Minibinder designs against an Adineta steineri ETS domain-containing protein

Target sequence: MDAKTHRLRPPHLFEFLLRVVQHPVYALYASYSNESEGIFQVHKPKEIADLWEKIKNRQANQPMTYENFARAIRWYYPRGIMLKTNLRHTFKFSLKILNAYIIDENDNRLIFCSKEQQ

Starting binder sequence: SREEYIRRLVRYLEAGDYEGAIEAYREIVESGAPRPIRKVAAYLLSMIENPEKRPELRRHLRILKRALSQ

Folding the sequences together gives this model.
Amino acid sequence: MDAKTHRLRPPHLFEFLLRVVQHPVYALYASYSNESEGIFQVHKPKEIADLWEKIKNRQANQPMTYENFARAIRWYYPRGIMLKTNLRHTFKFSLKILNAYIIDENDNRLIFCSKEQQ
Amino acid sequence: SREEYIRRLVRYLEAGDYEGAIEAYREIVESGAPRPIRKVAAYLLSMIENPEKRPELRRHLRILKRALSQ
């Protein structure tokens, strides 16, 4: 699937991260360092921020910095979506989020598995 | 550099030189490349084995070239 979504709404940042970290085509951007714990490392900080900005706002005229990208991730910590790792360029999904979502193997779409589907 | 192996793989795939792509993949594996490079390389190789995946392969090559532009 190209970077463009087929849905009407843009993905949330954590949905973007789940897809990028799990799908092999994006492994140069980021990948799990510990998949069972949901810990991943960002390999190309500038490039992943640029990719997110284009997906989030196709008309953006200002590039997103990695600092702003990482700051947006930090807002997930009090919400329990992501957890602090204290390691540079390293982030962790909560187990709740890891267990709630899967990737459709046929088209690599993120599928929400909770009872509150759709 | 280790990204040069993946650049070579991408160039072979863009040219439709799948024998060259298989050789580039073998070099990635035998060189002990980092896991992210090995993972994307294996994925790309799995796609040339299935001709129905060729249009998707072209889209994925564009994604990779963006990551490699730096």

All structures and binding effects described here are computed predictions, not measurements.

The first design makes two mutations in the binder, P36W and H60L. Pro36, in helix 3, lies against the target's Ala27 and His43, and His60, in helix 4, against its Val25. The pair is predicted to destabilize the complex severely, leaving no reliable binding mode. Tryptophan may be too bulky for the proline's place, but either mutation could be responsible. The starting binder remains the parent sequence, the best so far on which each design is built.

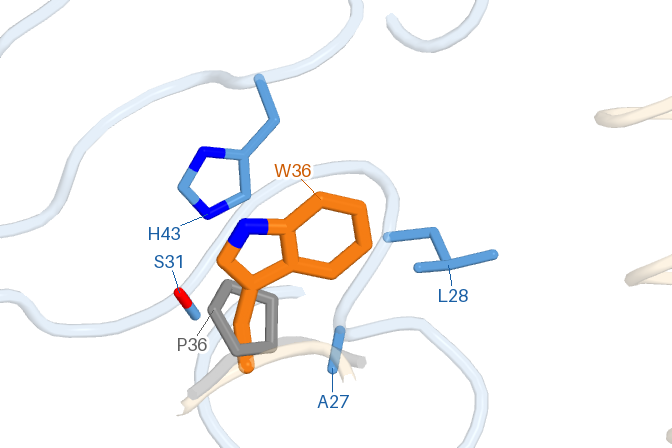
P36W laid onto the earlier design's pose near the target's Ala27, Leu28, Ser31 and His43, with the old side chain gray, the new one orange and target residues blue. Throughout, dashed lines are the polar contacts of just the one model drawn; the description keeps to bonds found in a majority of the models.

H60D alone replaces the binder histidine that touches the target's Val25. This design ranks higher and becomes the parent sequence. Asp60 still meets Val25, and the binder's Leu64 moves its contact from the target's Leu28 to Val25. A shorter side chain may let helix 4 settle more comfortably, though no new polar contact explains the gain.

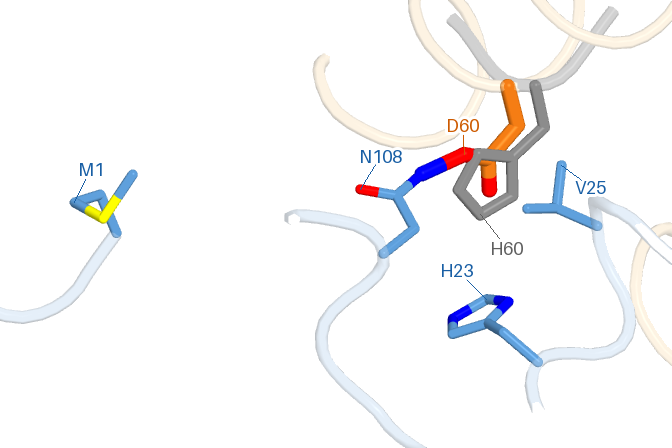
H60D with the target's His23, Val25 and Asn108.

Next come K39S and D60E. The binder's Lys39, in helix 3, rests on the target's Pro24, and Asp60 on its Val25. The design is predicted to bind more weakly and is dropped. Ser39 only grazes Pro24, while Glu60 keeps the Val25 contact. Losing the lysine's long aliphatic stem is a plausible cost, but the longer acid may also contribute.

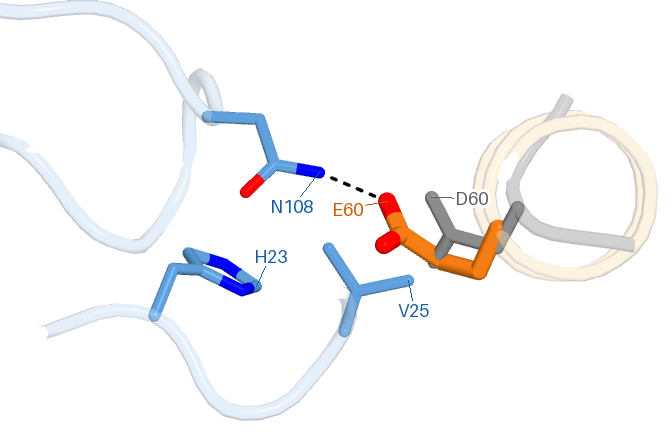
D60E with the target's His23, Val25 and Asn108.

I37V trims a helix 3 residue that only brushes the target's Leu28. It is predicted to be tolerated, with no real gain, so the parent sequence stands. Val37 is just as peripheral, which probably explains the indifference. Backbone-mediated hydrogen bonds appear from the binder's Ile63 and Ala67 to the target's Tyr29 and Lys44, respectively, without improving the ranking.

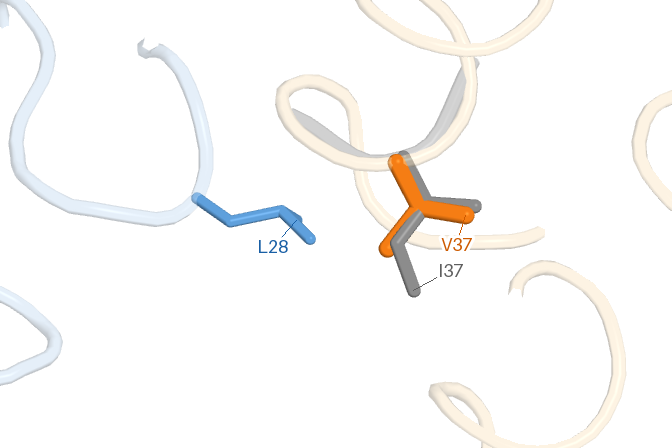
I37V with the target's Leu28.

E3K and D60Q change two binder acids: Glu3, in helix 1, which forms a salt bridge with the target's Lys44, and Asp60, which touches its Val25. The design ranks far lower and is discarded. Lys3 puts a positive charge beside Lys44, and the binder's Val40 slips from the target's Ala27 and Leu28 toward Pro24. Gln60 still reaches Val25, so charge repulsion is the likelier cause, though this pair does not isolate it.

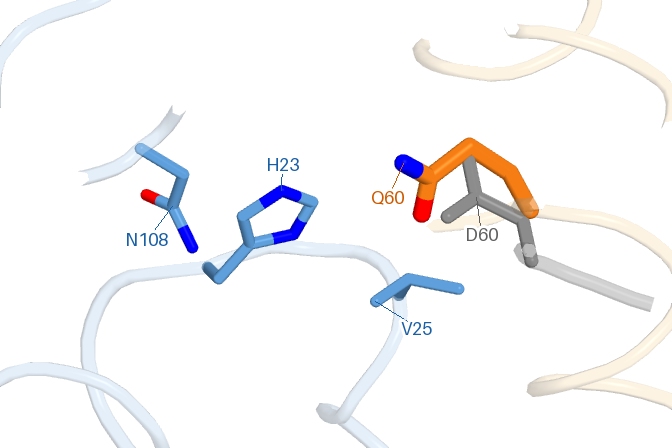
D60Q with the target's His23, Val25 and Asn108.

The following design combines Y43L and R66W. The binder's Tyr43, in helix 3, covers the target's loop residues His23, Pro24 and Val25, while Arg66, in helix 4, skims its Tyr29, Leu51 and Lys54. The combination is predicted to be very damaging, with no dependable pose, and is not kept. Leucine may be unable to cover the loop as a flat ring does, although the added tryptophan confounds that reading.

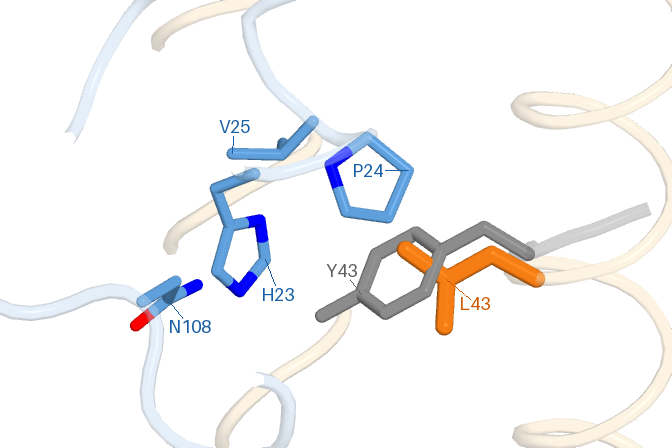
Y43L laid onto the earlier design's pose, with the target's His23, Pro24, Val25 and Asn108.

Y43F removes the hydroxyl from the same tyrosine over the target's His23 to Val25, and E56D shortens a helix 4 residue in faint contact with its Asn108. The design ranks far lower, cannot be placed with confidence and is set aside. Both mutations are conservative, and the contacts do not explain so large a loss. The hydroxyl may matter, but Asp56, a poorer helix former than glutamate, cannot be excluded.

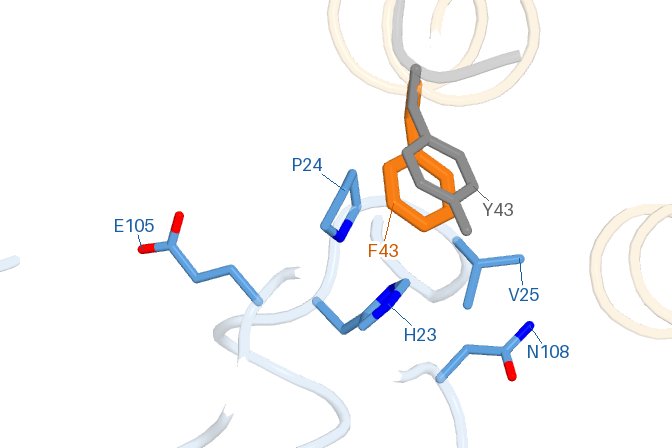
Y43F laid onto the earlier design's pose, with the target's His23, Pro24, Val25, Glu105 and Asn108.

E3R alone replaces the binder glutamate paired with the target's Lys44. It is predicted to destabilize the complex strongly, and Glu3 stays. Arg3 sits close to the like-charged Lys44, and a new salt bridge between the binder's Arg66 and the target's Asp50 does not compensate. Together with the earlier lysine variant, this suggests that turning attraction into repulsion here is costly.

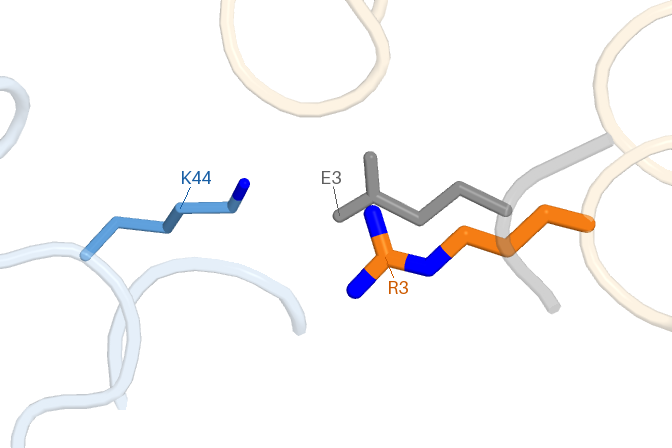
E3R with the target's Lys44.

V40A and Y43R both fall in the binder's helix 3, where Val40 contacts the target's Ala27 and Leu28 and Tyr43 spans His23 to Val25. The design ranks far below the parent sequence, with no credible docking, and goes no further. A smaller side chain at 40 and a flexible cation at 43 may both thin the nonpolar contact surface, and their effects cannot be separated.

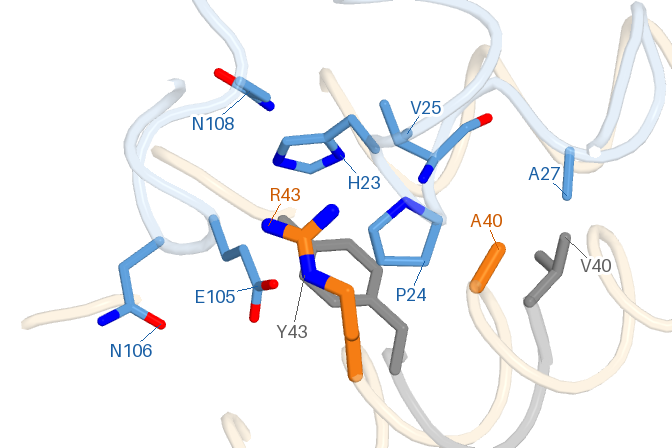
Y43R and V40A laid onto the earlier design's pose, with target residues including His23, Pro24, Val25 and Ala27.

K39V and Y43Q alter two binder residues that share the target's Pro24, with the tyrosine also reaching His23 and Val25. Weaker binding is predicted, and the parent sequence is unchanged. Val39 holds on to Pro24, but Gln43 makes only glancing contact with His23 and Pro24. The pose shifts, carrying the binder's Val40 off the target's Ala27 and Leu28. Loss of the ring's broad contact seems the likelier cause.

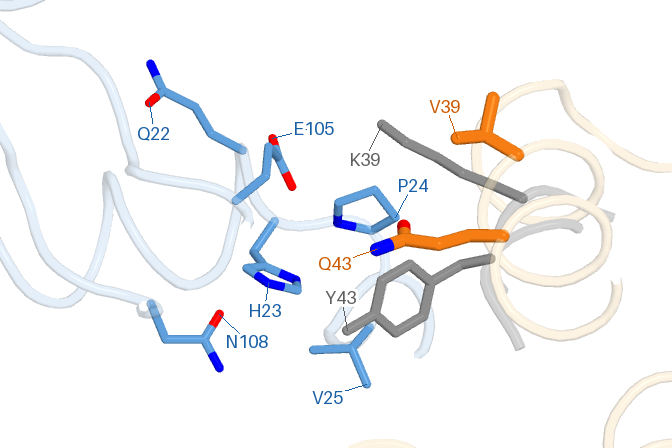
Y43Q and K39V with target residues including Gln22, His23, Pro24 and Val25.

E4D and V40S come next. The binder's Glu4, in helix 1, has no lasting contact with the target, whereas Val40 lies against its Ala27 and Leu28. The pair is predicted to be advantageous, and both mutations enter the parent sequence. Ser40 touches the target's Pro24 and hydrogen bonds to its backbone, while Asp4 stays out of contact. The binder's Arg2, Glu3 and Pro36 gain packing against the target's His43, Lys44 and Ser31, respectively, though Lys39 loses Pro24. A small hydroxyl satisfying an exposed backbone carbonyl is a plausible source of the gain, but V40S is not tested alone.

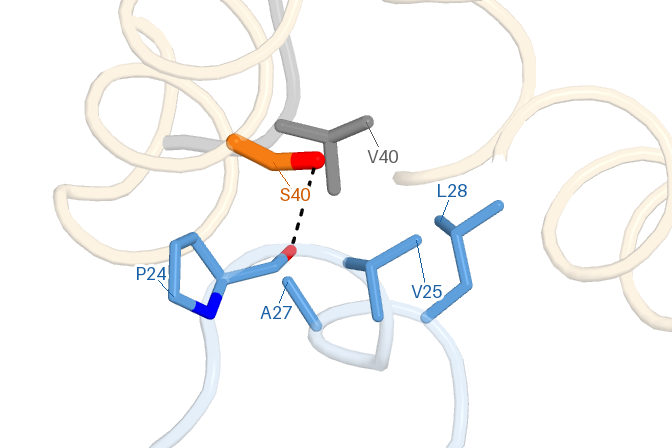
V40S with the target's Pro24, Val25, Ala27 and Leu28.

S40V and D60E replace the binder serine bonded to the target's Pro24 and the aspartate beside its Val25. The design ranks lower and is not retained. Val40 cannot make the hydrogen bond and scarcely reaches Pro24. Glu60 still touches Val25, but the binder's Ile63 loses the target's Tyr29 and Leu64 loses its Leu28. The result fits a useful role for serine, although D60E is now common to two lower-ranked designs and may share the blame.

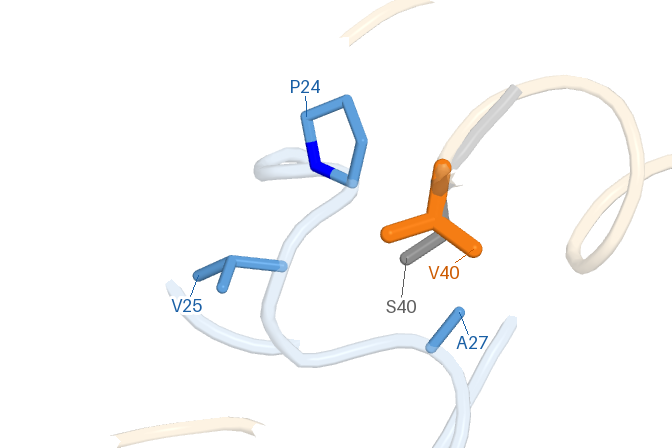
S40V with the target's Pro24, Val25 and Ala27.

E56K reverses the charge of a helix 4 residue that has no persistent target contact in this parent sequence. The ranking is essentially unchanged, and Glu56 is kept. Lys56 also finds no partner, and the binder's Ile63 loses its packing against the target's Tyr29 at no evident cost. Charge probably matters little this far from the target.

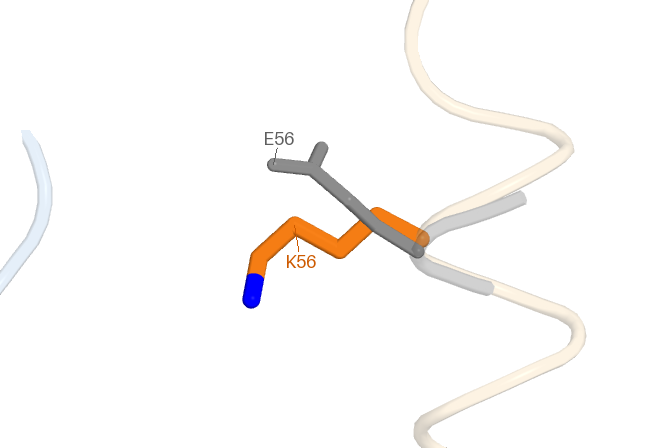
E56K, with no target residue close enough to be drawn.

P36W and I63F introduce two aromatic rings into the binder. Pro36 now touches the target's Ser31, and Ile63, in helix 4, nestles against its Val25, Tyr26 and Tyr29, with a backbone hydrogen bond to the last. The design is predicted to be severely damaging, yields no trustworthy pose and is dropped. Either ring could crowd the interface, and this repeats the outcome of the earlier pair containing P36W.

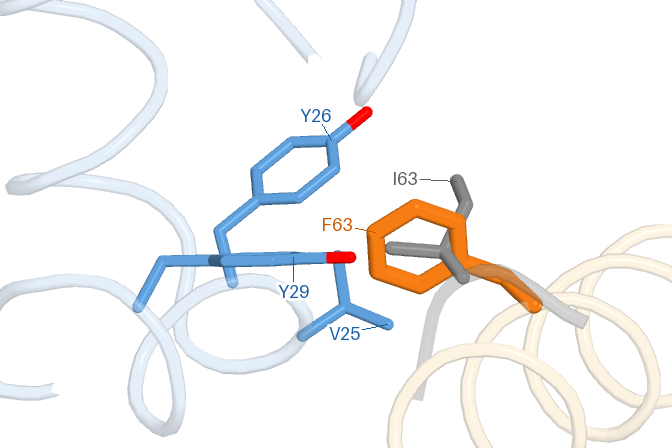
I63F with the target's Val25, Tyr26 and Tyr29.

R58K and L64V both lie in the binder's helix 4, where Arg58 makes no sustained target contact and Leu64 leans on the target's Leu28. This design is predicted to bind more tightly and becomes the parent sequence. Lys58 remains out of contact, Val64 only lightly touches the target's Val25 and Leu28, and the packing that the binder's Arg2, Glu3 and Pro36 had gained disappears. The contacts do not explain the improvement, and neither mutation can be credited alone.

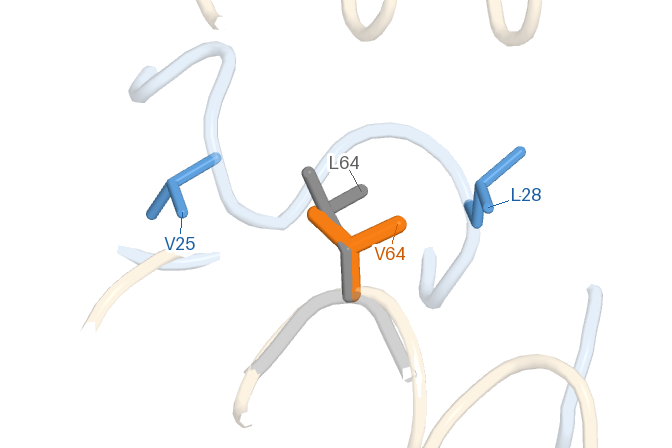
L64V with the target's Val25 and Leu28.

In the next design, P36K replaces a binder proline that skirts the target's Ala27, Leu28, Ser31 and His43, and L68P replaces a leucine just past helix 4 that contacts its Leu28. The design ranks far lower and is abandoned. The binder adopts a different pose in which neither new residue keeps a target contact. Losing the leucine's hydrophobic contact, or changing the backbone preferences at either site, could account for this.

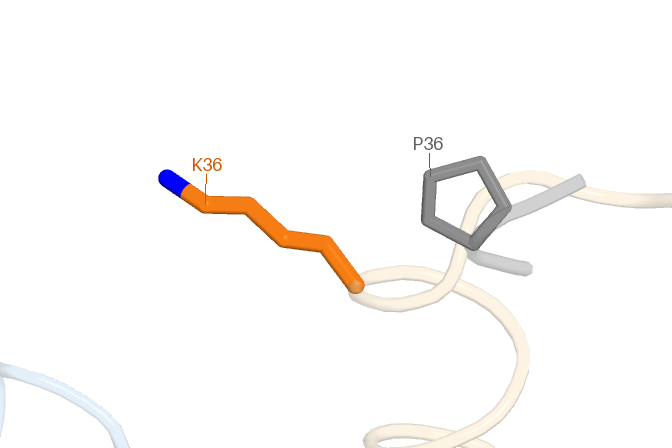
P36K with the old binder laid onto the new pose and no target residue close enough to be drawn.

K39F and I63M act on the binder's Lys39, again lying along the target's Pro24 and Ala27, and on Ile63, set against its Val25, Tyr26 and Tyr29. A large destabilization is predicted, with no well-defined complex, so the parent sequence stays. Both new residues are hydrophobic, which suggests that shape matters too: phenylalanine may be too broad, or methionine too flexible.

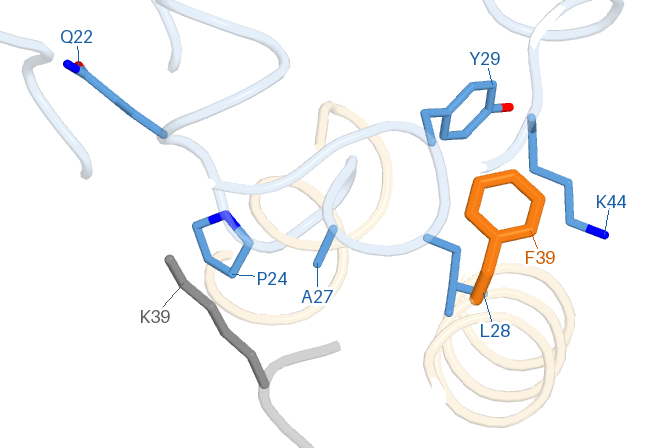
K39F laid onto the earlier design's pose, with target residues including Pro24, Ala27 and Leu28.

R66W on its own replaces the binder arginine that sits near the target's like-charged Lys54. It is predicted to be tolerated but brings no advantage, and is not carried forward. Trp66 rests against the target's Tyr29, Glu47 and Asp50, so extra contact at this edge appears to add little. This also points toward Y43L as the cause of the earlier Y43L and R66W loss, although the parent sequence has since changed.

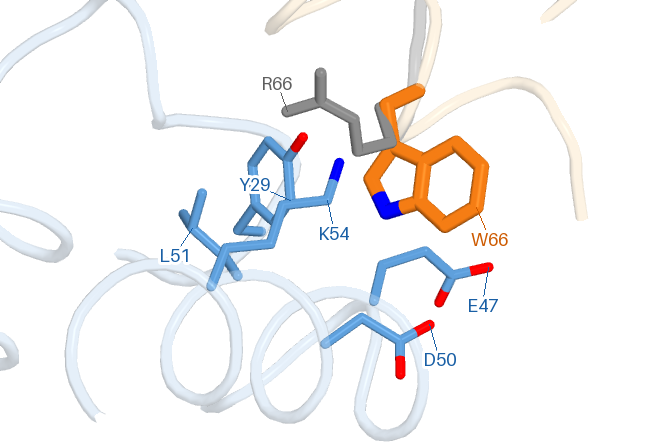
R66W with the target's Tyr29, Glu47, Asp50, Leu51 and Lys54.

I63E and V64L change adjacent binder residues. Ile63 contacts the target's Val25, Tyr26 and Tyr29, and Val64 lies at the fringe of its Val25 and Leu28. The design ranks far lower and is discarded. Glu63 retains only Tyr26, losing the backbone hydrogen bond to Tyr29 as well. Leu64 meets Val25, while the binder's Tyr43 loses it. Since earlier parent sequences accommodated Leu64, a carboxylate in this nonpolar patch is the more probable cause.

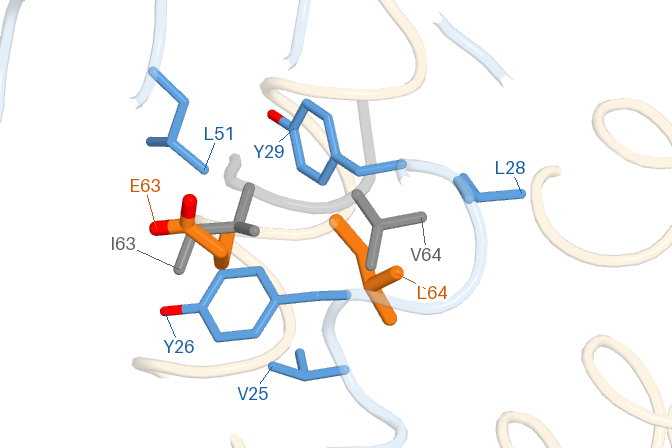
I63E and V64L with the target's Val25, Tyr26, Leu28, Tyr29 and Leu51.

The best design overall carries E4D, V40S, R58K, H60D and L64V. It ranks far higher than the starting binder, and its interface is predicted with confidence.

Final binder sequence: SREDYIRRLVRYLEAGDYEGAIEAYREIVESGAPRPIRKSAAYLLSMIENPEKRPELKRDLRIVKRALSQ

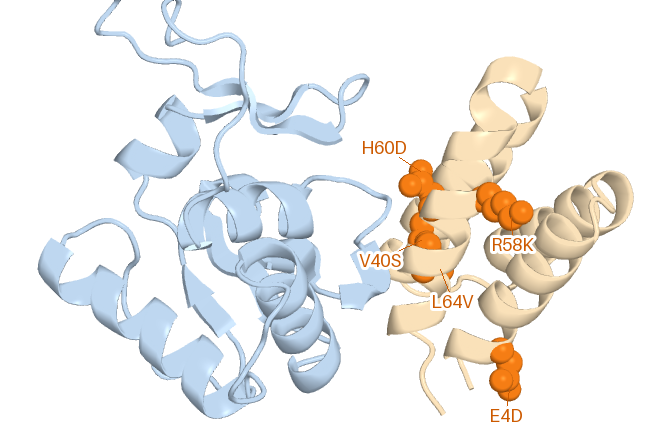
The whole final complex, with the target pale blue, the binder pale orange and the side chains that differ from the start as orange spheres.

The predictions favor a binder that covers the target's largely nonpolar stretch from His23 to Tyr29 with closely fitting side chains. On the binder, that means tyrosine at 43 over the His23 to Val25 loop, isoleucine at 63 against Val25, Tyr26 and Tyr29, and the long stem of Lys39 along Pro24 and Ala27. The binder's Ile6, Ala67 and Leu68 gather around the target's Leu28. Every design that replaces Tyr43, Ile63, Lys39 or Pro36 ranks lower, though always with a second mutation present.

The clearest single-mutation preferences are for glutamate over arginine at binder position 3, opposite the target's Lys44, and for aspartate over histidine at 60, beside its Val25. Serine at 40 and valine at 64 are favored as members of pairs, and the serine's hydrogen bond is not among the final model's main contacts. Binder positions 37, 56 and 66 accept the mutations tried singly. The predictions argue against a positive charge facing Lys44 and, less directly, against an acid at 63, large rings at 36, 39 or 63, and proline at 68.